User: This is a nanobody designed against PhoB, the phosphate regulon response regulator from Ensifer.

Target: MARVLVITDDPDFFSLLGYVLQAEGFLVSRAIGPGDIAIDEHVDPAVIILDTSENTLEICRSIVSSNKQPAATIALIRSTSCELVARLLPAGVTICVIRPFGLPRLLDILRRAAGSLGERQHPPSRLRLDRLERTVTWKDRTIRLSPIEFGLFADMHRHYGRVRLRTDLLAAGWSQPGLTVRCVDVHVCRLRRTLAPFGETFIETIRSSGYKLVAPPDN

Starting design: QVQLQESGGGLVQPGGSLRLSCAASGRTFSRDLMSWFRQAPGKEREFVAVASGGGDETFYADSVQGRFTVSRDDAKNTVYLQMNSLKPEDTAVYYCAILPIDEGNVLIVYWGQGTQVTVSS

A model of the two together, with the target as the first chain:
């Protein structure tokens, strides 16, 4: 169950969006003023939807600086401008959706963002990692991974069932500057080959986005 | 695949100048907003400057207004930041970011890897 925090000055918009999001299986909260969500330190939103205004930007900035990082902060805007970008990006905005937009498109964006964090899938107990040895064990077989392969696999394992962007994976597998996201694709291909002796497909390509780790369920 | 690479950082004395470059690859960004941000040690990432496609509109943080100039060479898919009259408080890792307005009504922010600028006191 993914938590969505909606920051809006418009209660009718919140009621409509909240109804739709709840019907789609999201837990929905509204922030009315600074600190509304910050009081509950045990609750972090998986996604923030920002109905952009001067007031809602200030609320979003306050929440993001006092809380853990959501998977995405989606700003609903009417148009772009240099001045608006200067305000949006410091508030943690990662995706902008320009009005008018259809609710199906917004839901698709939410599902993809929540899939990287909020579906809370857990890897099968038979899929184990050993960080010291850089090994992966599936059922009774153990395979040693290279440092880069292990970095990629461990990142996707930590976010099991969620999409990891190529830029996320680049950061997880490499610490050196000057590398391209194309390195991610090459090394995922190598990782797939290294994992092939397990006889299962563990890494799913998500077109235009990145990769995610999946495994056969326990029977 | 979009890649942004900053360059031109370094060590400079107060009052000196540097020019940063950010080369984008993977697609053309001639219509998109290209911007600069910076992050000093222990601080939040902050806005520095932004230019629209073709450079028609620019916007600057108050702290750099009049000292920094953002410009673009769209043929090279590159944004620049000319930094003059540098101060020790300008010391930071500088990042470029692109907001592609040419992807319909859903825009995903791209970030570069950063280049270090150090202004010695």
């Amino acid at each position: 169950m993914a938590r969505v925090l909606v920051i809006t000055d418009d209660p009718d918009f919140f009621s409509l969006l909240g109804y739709v999001l709840q019907a789609e299986g999201f837990l929905v909260s509204r922030a009315i003023g600074p600190g509304d969500i910050a009081i509950d330190e045990h609750v972090d939103p998986a996604v923030i939807i920002l109905d952009t205004s001067e007031n809602t930007l200030e609320i979003c900035r306050s929440i993001v600086s006092s809380n853990k990082q959501p998977a995405a902060t989606i700003a609903l805007i009417r148009s772009t401008s240099c001045e608006l970008v200067a305000r949006l990006l410091p508030a943690g905005v990662t995706i902008c959706v320009i009005r008018p937009f259809g609710l199906p498109r917004l839901l698709d964006i939410l599902r993809r963002a929540a899939g990287s964090l909020g579906e809370r899938q857990h890897p099968p107990s038979r899929l184990r990692l050993d960080r010291l040895e850089r090994t992966v064990t599936w059922k009774d077989r153990t395979i040693r991974l290279s440092p880069i392969e292990f970095g990629l696999f461990a990142d996707m394992h930590r976010h099991y069932g969620r999409v990891r962007l190529r830029t996320d994976l680049l950061a997880a597998g490499w610490s050196q500057p000057g590398l391209t996201v194309r390195c991610v694709d090459v090394h995922v291909c190598r990782l797939r080959r290294t994992l092939a002796p397990f006889g299962e497909t563990f890494i799913e390509t998500i077109r235009s986005s990145g990769y995610k780790l999946v495994a056969p369920p326990d029977n | 695949q979009v890649q942004l690479q900053e360059s031109g950082g370094g060590l400079v004395q107060p009052g000196g100048s540097l020019r940063l470059s950010c080369a984008a690859s993977g697609r053309t960004f001639s219509r998109d907003l290209m911007s600069w941000f910076r992050q000093a040690p222990g601080k939040e990432r902050e806005f520095v400057a932004v230019a629209s496609g073709g450079g028609d509109e620019t916007f600057y943080a108050d702290s750099v207004q009049g000292r920094f100039t953002v410009s673009r060479d769209d043929a090279k898919n590159t944004v620049y930041l000319q930094m003059n009259s540098l101060k020790p408080e300008d010391t930071a890792v500088y990042y470029c970011a692109i907001l592609p307005i040419d992807e319909g009504n859903v825009l995903i922010v791209y970030w570069g890897q950063g280049t270090q600028v150090t202004v010695s006191s």

Numbering is sequential along each chain, with no antibody scheme. How does the binder sit?

Advisor: The structures and binding effects here are all computed, not measured, and may be mistaken. The binder covers a helical patch and a neighboring strand. Its L33 in CDR1 touches target V85, while V50, E57 and F59 in CDR2 gather around target C82, with F59 also reaching E83 and A86. Framework residues F37, F47 and W111 cover target A86, L89 and P90.

CDR3 runs along the strand, where binder N105, L107 and V109 form backbone hydrogen bonds with target I98, C96 and T94, respectively. Binder L99 rests on target V85 and C96.

User: What does N105->Y do in CDR3?

Advisor: Predicted affinity falls sharply. The asparagine lies against target I98 and hydrogen-bonds to the backbone of I98 and P100. With tyrosine there is no reliable pose, so a poor fit beside the strand is only a guess. The starting sequence remains the working design.

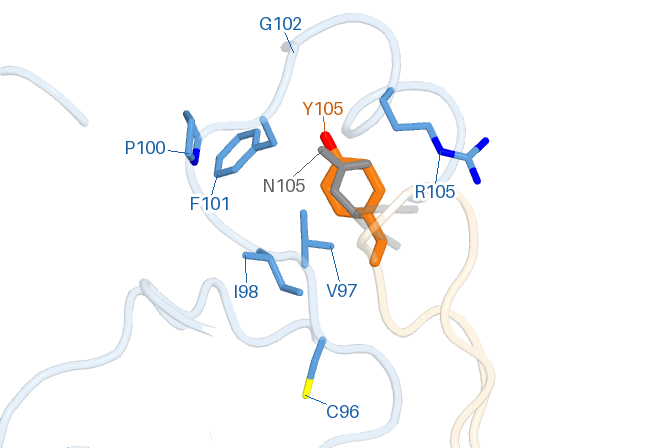
N105->Y near target I98 and P100, with the old side chain gray, the new one orange and target residues blue. Dashes in these pictures mark polar contacts in a single prediction; some don't hold up in repeat predictions, and the text doesn't count them.

User: And S52->L in CDR2?

Advisor: This mutant scores far below the working design. The serine only grazes target C82, and the leucine version cannot be placed with confidence. So small an original contact does not explain the loss.

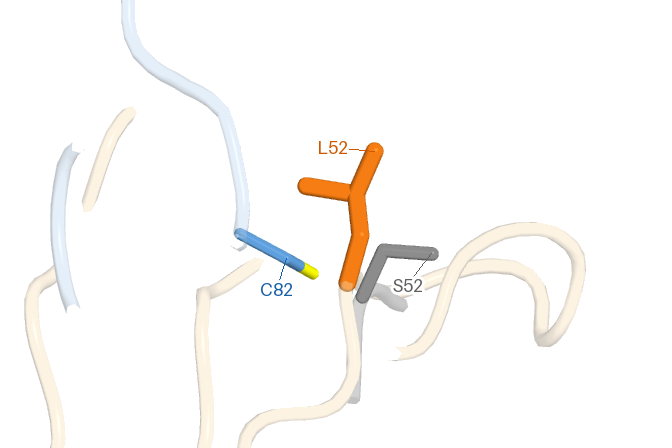
S52->L near target C82, with the mutant laid onto the earlier pose.

User: What about L107->M in CDR3?

Advisor: The modelled interaction gets stronger. Methionine keeps leucine's backbone bond to target C96 and its packing on C96 and I98, and also reaches T80, plausibly because it is longer and more flexible.

The pose shifts too. Binder E57 gains a hydrogen bond to the target C82 backbone, while binder L99 and I101 meet target L89 and I98, respectively. Binder N105 gives up its side-chain bonds to the target backbone. This mutant becomes the working design.

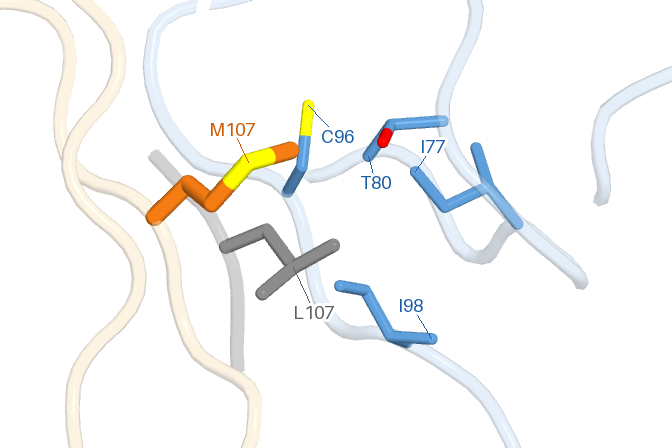
L107->M among target T80, C96 and I98.

User: How does T58->L in CDR2 compare?

Advisor: Predicted affinity is about the same. Threonine hardly touches target C82, and leucine finds no lasting contact, so its greasier side chain seems to go unused. The pose moves and binder I101 leaves target I98. The replacement is not kept.

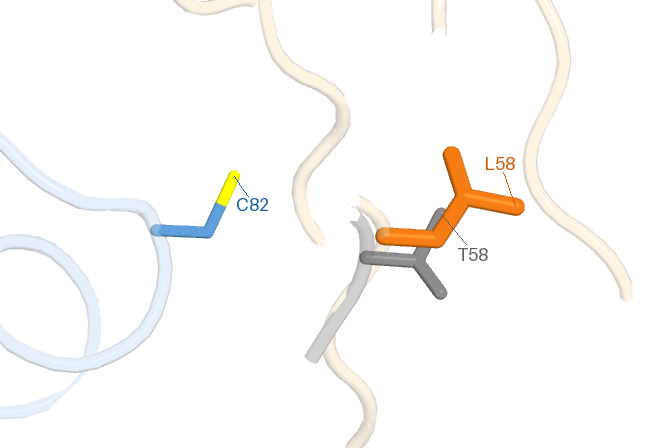
T58->L beside target C82.

User: Take L33->F + V109->A, in CDR1 and CDR3.

Advisor: The pair scores level with the working design. In a shifted pose, the ring at binder 33 extends the contact from target V85 to T80, S81 and C82. Alanine at binder 109 still bonds to and touches target T94, but no longer reaches L89. A gain and a loss may be cancelling, and neither replacement is adopted.

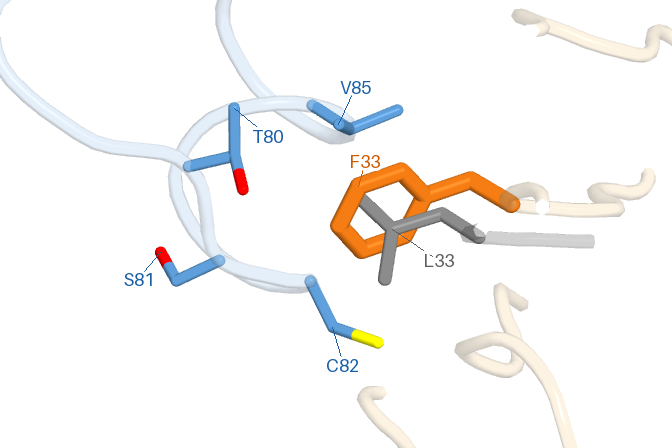
L33->F with target T80, S81, C82 and V85.

User: What happens with S35->R + L99->N, also in CDR1 and CDR3?

Advisor: The modelled interaction gets much weaker. In the working design, binder S35 brushes target L89, and binder L99 sits on V85 and L89. The mutant has no dependable pose. A charge and a polar amide probably suit this hydrophobic patch poorly, but their effects cannot be separated.

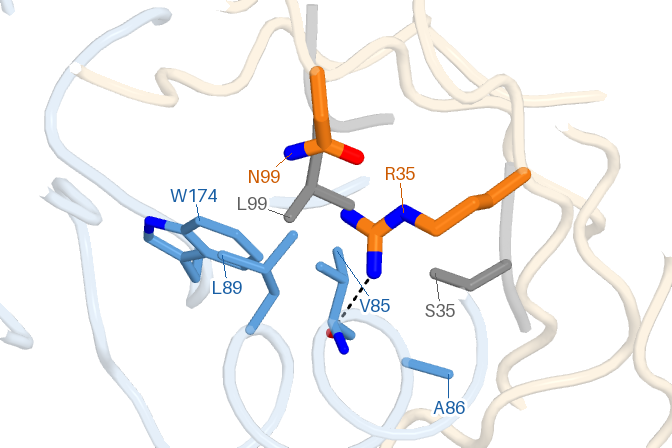
S35->R + L99->N near target V85, A86 and L89.

User: And L33->F + V109->L?

Advisor: Predicted affinity rises greatly, making this the working design. Binder F33 again spreads over target T80, S81, C82 and V85. Leucine at binder 109 keeps valine's contacts with target L89 and T94, including the backbone bond. The pose adjusts, and binder L99 leaves target L89.

This mutant differs from the alanine pair only at 109, so alongside F33, leucine is clearly preferred to alanine, probably because it fills the space against target L89. How the gain over the previous working design divides between the two replacements is unknown.

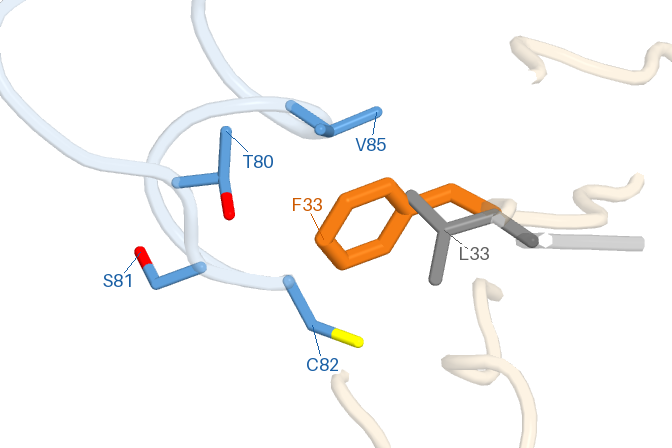
L33->F against target T80, S81, C82 and V85.

User: What comes of V50->Y + F59->Y in CDR2?

Advisor: It scores far below the working design. Where valine simply touches target C82, tyrosine at binder 50 adds a hydrogen bond to that residue's backbone and reaches V85 and A86. But binder 59 loses target C82 and E83, keeping only A86. As the pose moves, binder F33 comes off target S81 and C82, and binder E57 off S81. Crowding around the cysteine is plausible, though neither tyrosine can be singled out.

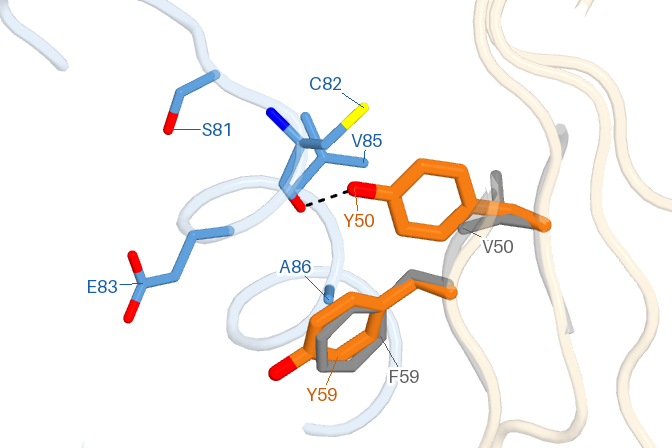
V50->Y + F59->Y around target C82, E83 and A86, with the old binder laid onto the new pose.

User: How about N105->T?

Advisor: Predicted affinity drops steeply. Threonine hydrogen-bonds to target R105 but loses asparagine's backbone bond and packing with target I98. The pose changes, breaking a salt bridge that the working design has between binder D102 and target R105. Binder L109 loses its backbone bond to target T94, and binder I101 touches target T80 in place of M107. The replacement appears to unsettle CDR3 along the strand.

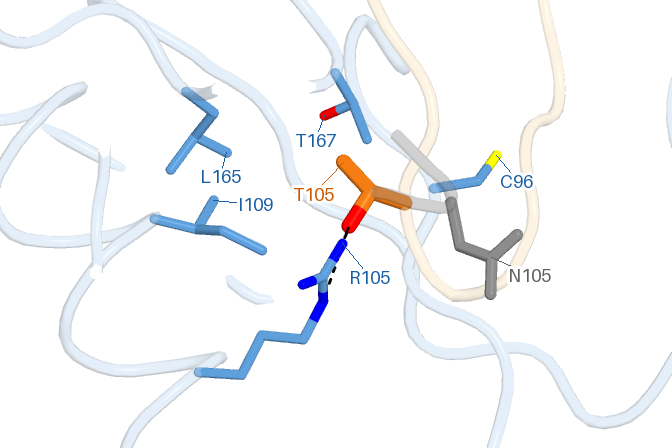
N105->T near target C96 and R105, with the old binder laid onto the new pose.

User: What does F59->V + N105->Y give?

Advisor: A much weaker modelled interaction. Valine touches the same target residues as the ring, C82, E83 and A86, and tyrosine keeps the backbone bond to target I98 but not the packing. Binder F47 gains target P90, but binder E57 leaves target S81 and the D102 salt bridge goes. N105->Y alone fares badly in the starting design, so it could account for this, leaving valine's effect unclear.

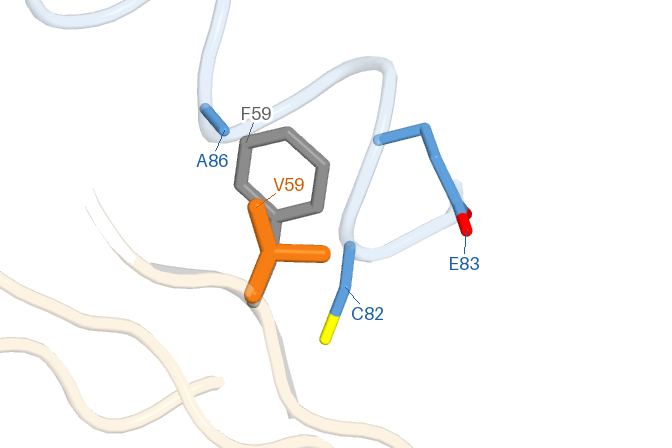
F59->V beside target C82, E83 and A86, with the old binder laid onto the new pose.

User: And T58->D + M107->F?

Advisor: The mutant scores well below the working design, a large loss. Both positions keep their contacts: binder 58 skims target C82, and binder 107 meets target T80, C96 and I98. Elsewhere, binder D56 gains target S81 and binder V106 gains target V97, but binder E57 loses S81 and C82, hydrogen bond included. Either the new charge next to E57 or the rigid ring could be responsible.

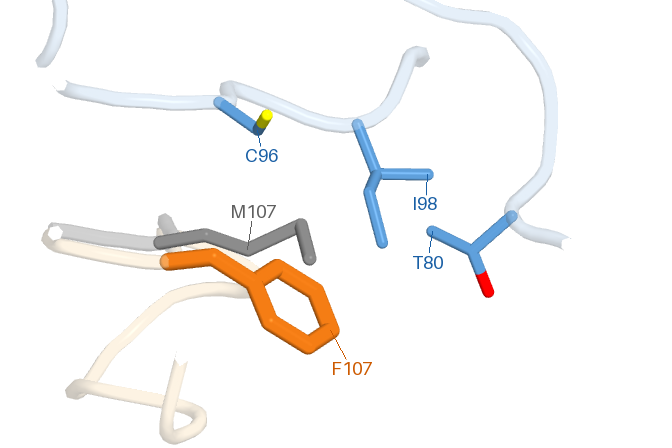
M107->F among target T80, C96 and I98, with the old binder laid onto the new pose.

User: What about T58->S?

Advisor: The modelled interaction is essentially unchanged, and threonine stays. Both side chains make only glancing contact with target C82. Together with the leucine result, this suggests that the position contributes little directly.

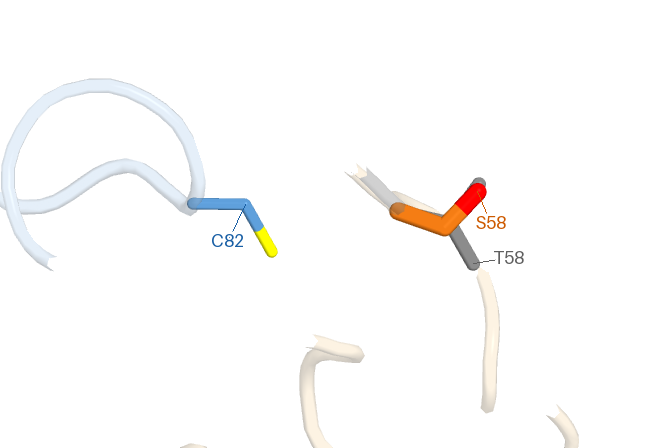
T58->S near target C82, with the old binder laid onto the new pose.

User: How does A51->I in CDR2 fare?

Advisor: Predicted affinity falls. Alanine and isoleucine alike scarcely reach target C82, so the contacts offer no explanation. The extra bulk might disturb the binder's own packing.

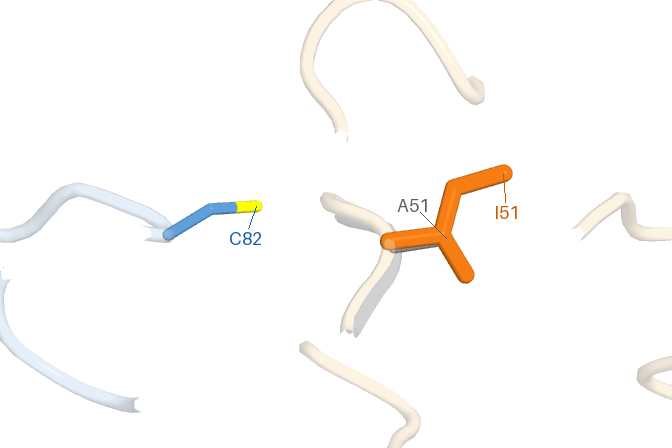
A51->I near target C82, with the old binder laid onto the new pose.

User: And N105->I?

Advisor: The modelled interaction gets far weaker. Isoleucine leans on target R105, abandoning the bond and packing with target I98. In the altered pose the D102 salt bridge breaks, binder M107 leaves target T80, and binder L109 stops packing on target T94. With aromatic, small polar and aliphatic replacements all scoring lower, asparagine may be supporting the local shape of CDR3.

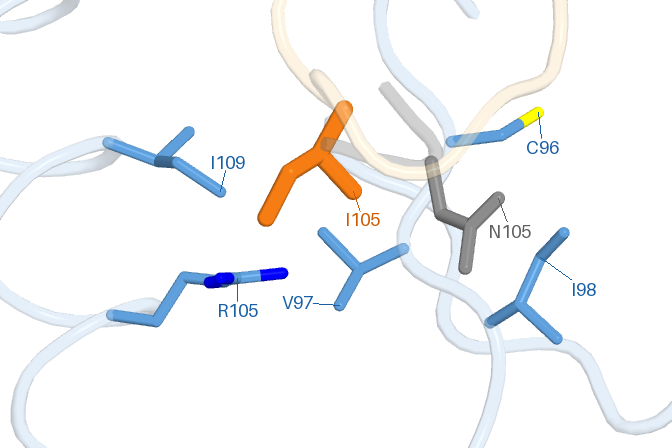
N105->I near target I98 and R105, with the old binder laid onto the new pose.

User: What does F33->V do?

Advisor: It scores far below the working design. Valine holds on to target V85 but loses T80, S81 and C82. The pose shifts and binder L99 regains target L89, without making up the difference. The ring's broad coverage seems to matter.

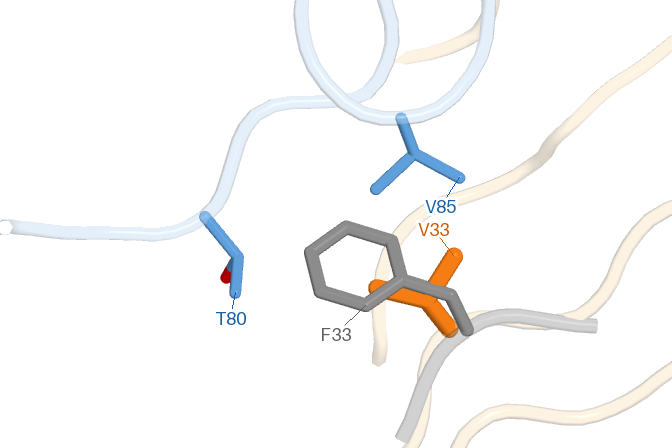
F33->V with target T80 and V85, with the old binder laid onto the new pose.

User: How about S52->E?

Advisor: Predicted affinity holds about steady, so serine stays. Glutamate, like serine, is at the fringe of target C82. Size alone is therefore unlikely to explain the leucine result. This spot may prefer a polar residue, although the two mutants come from different working designs.

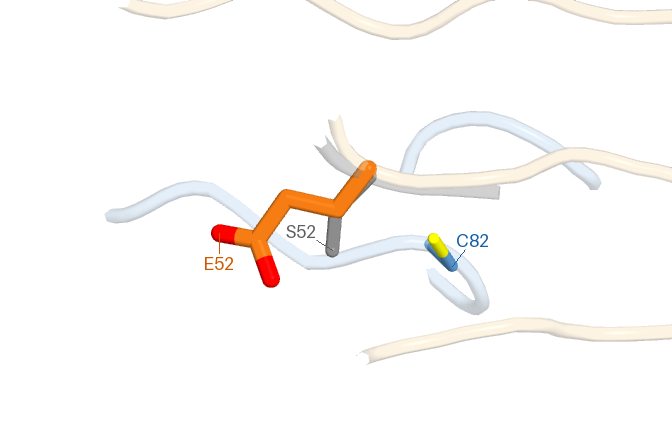
S52->E beside target C82.

User: And L99->I?

Advisor: The modelled interaction weakens greatly. Isoleucine keeps target V85 and even adds L89, so the contacts do not account for it. Branching closer to the backbone may fit badly at the base of CDR3.

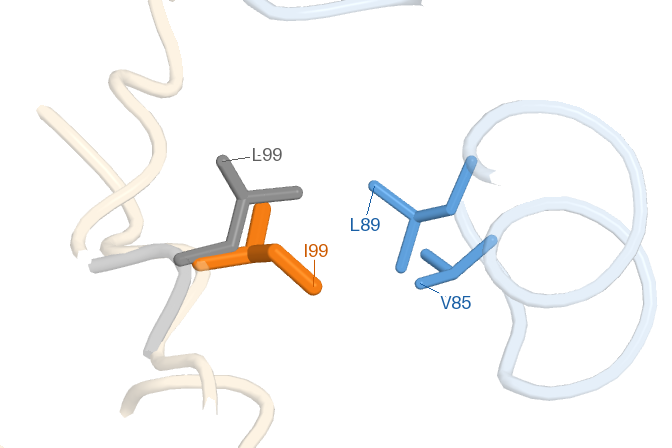
L99->I against target V85 and L89, with the old binder laid onto the new pose.

User: What happens with V50->P?

Advisor: Predicted affinity falls a long way. Proline loses valine's packing on target C82 and only brushes A86. As the pose moves, binder F47 gains target L89 and P90, but binder F37 loses P90, and binder E57 loses target S81 and its bond to C82. Proline lacks a backbone NH and may distort the strand leading into CDR2.

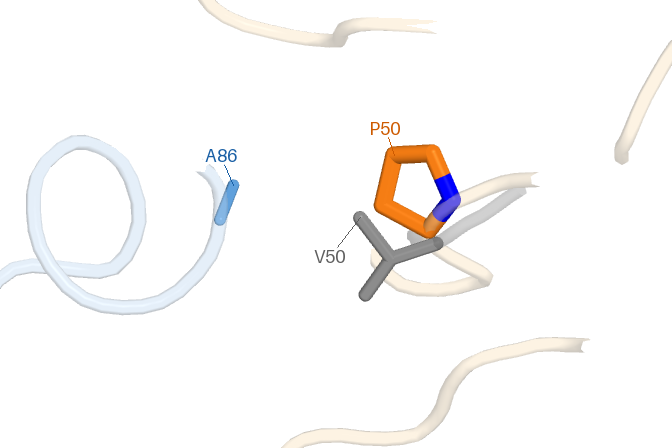
V50->P near target A86, with the old binder laid onto the new pose.

User: Which design comes out best overall?

Advisor: The one carrying L33->F + L107->M + V109->L. It scores far above the start, and its predicted interface is confident.

Final design: QVQLQESGGGLVQPGGSLRLSCAASGRTFSRDFMSWFRQAPGKEREFVAVASGGGDETFYADSVQGRFTVSRDDAKNTVYLQMNSLKPEDTAVYYCAILPIDEGNVMILYWGQGTQVTVSS

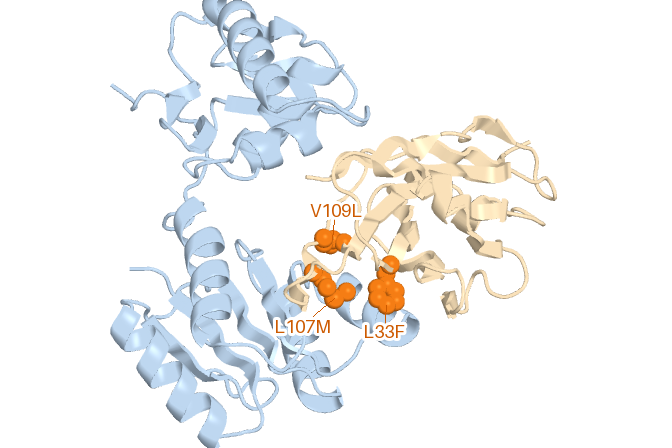
The whole final complex, with the target pale blue, the binder pale orange and side chains that differ from the start as orange spheres.

User: So what does this target want from a binder?

Advisor: The predictions favor close hydrophobic coverage of the helical patch, joined to backbone pairing along the strand. On the patch, they favor a broad ring at binder 33 over target T80, S81, C82 and V85, and leucine at binder 99 against V85. Binder V50, E57 and F59 surround target C82, with E57 bonding to its backbone, while binder F37 and F47 cover target A86, L89 and P90.

Along the strand, they favor asparagine at binder 105 by target I98, flexible methionine at binder 107 across target T80, C96 and I98, and leucine at binder 109 against target L89 and T94. The salt bridge from binder D102 to target R105 accompanies this arrangement.

They argue against replacing binder N105, shrinking binder 33 or 109, and using proline at 50, leucine at 52 or isoleucine at 51 or 99. The paired results also caution against crowding target C82 or putting polar groups against V85 and L89. Serine or leucine at binder 58 and glutamate at 52 are tolerated without benefit. An added contact or hydrogen bond is no guarantee of higher predicted affinity, especially when it displaces existing ones.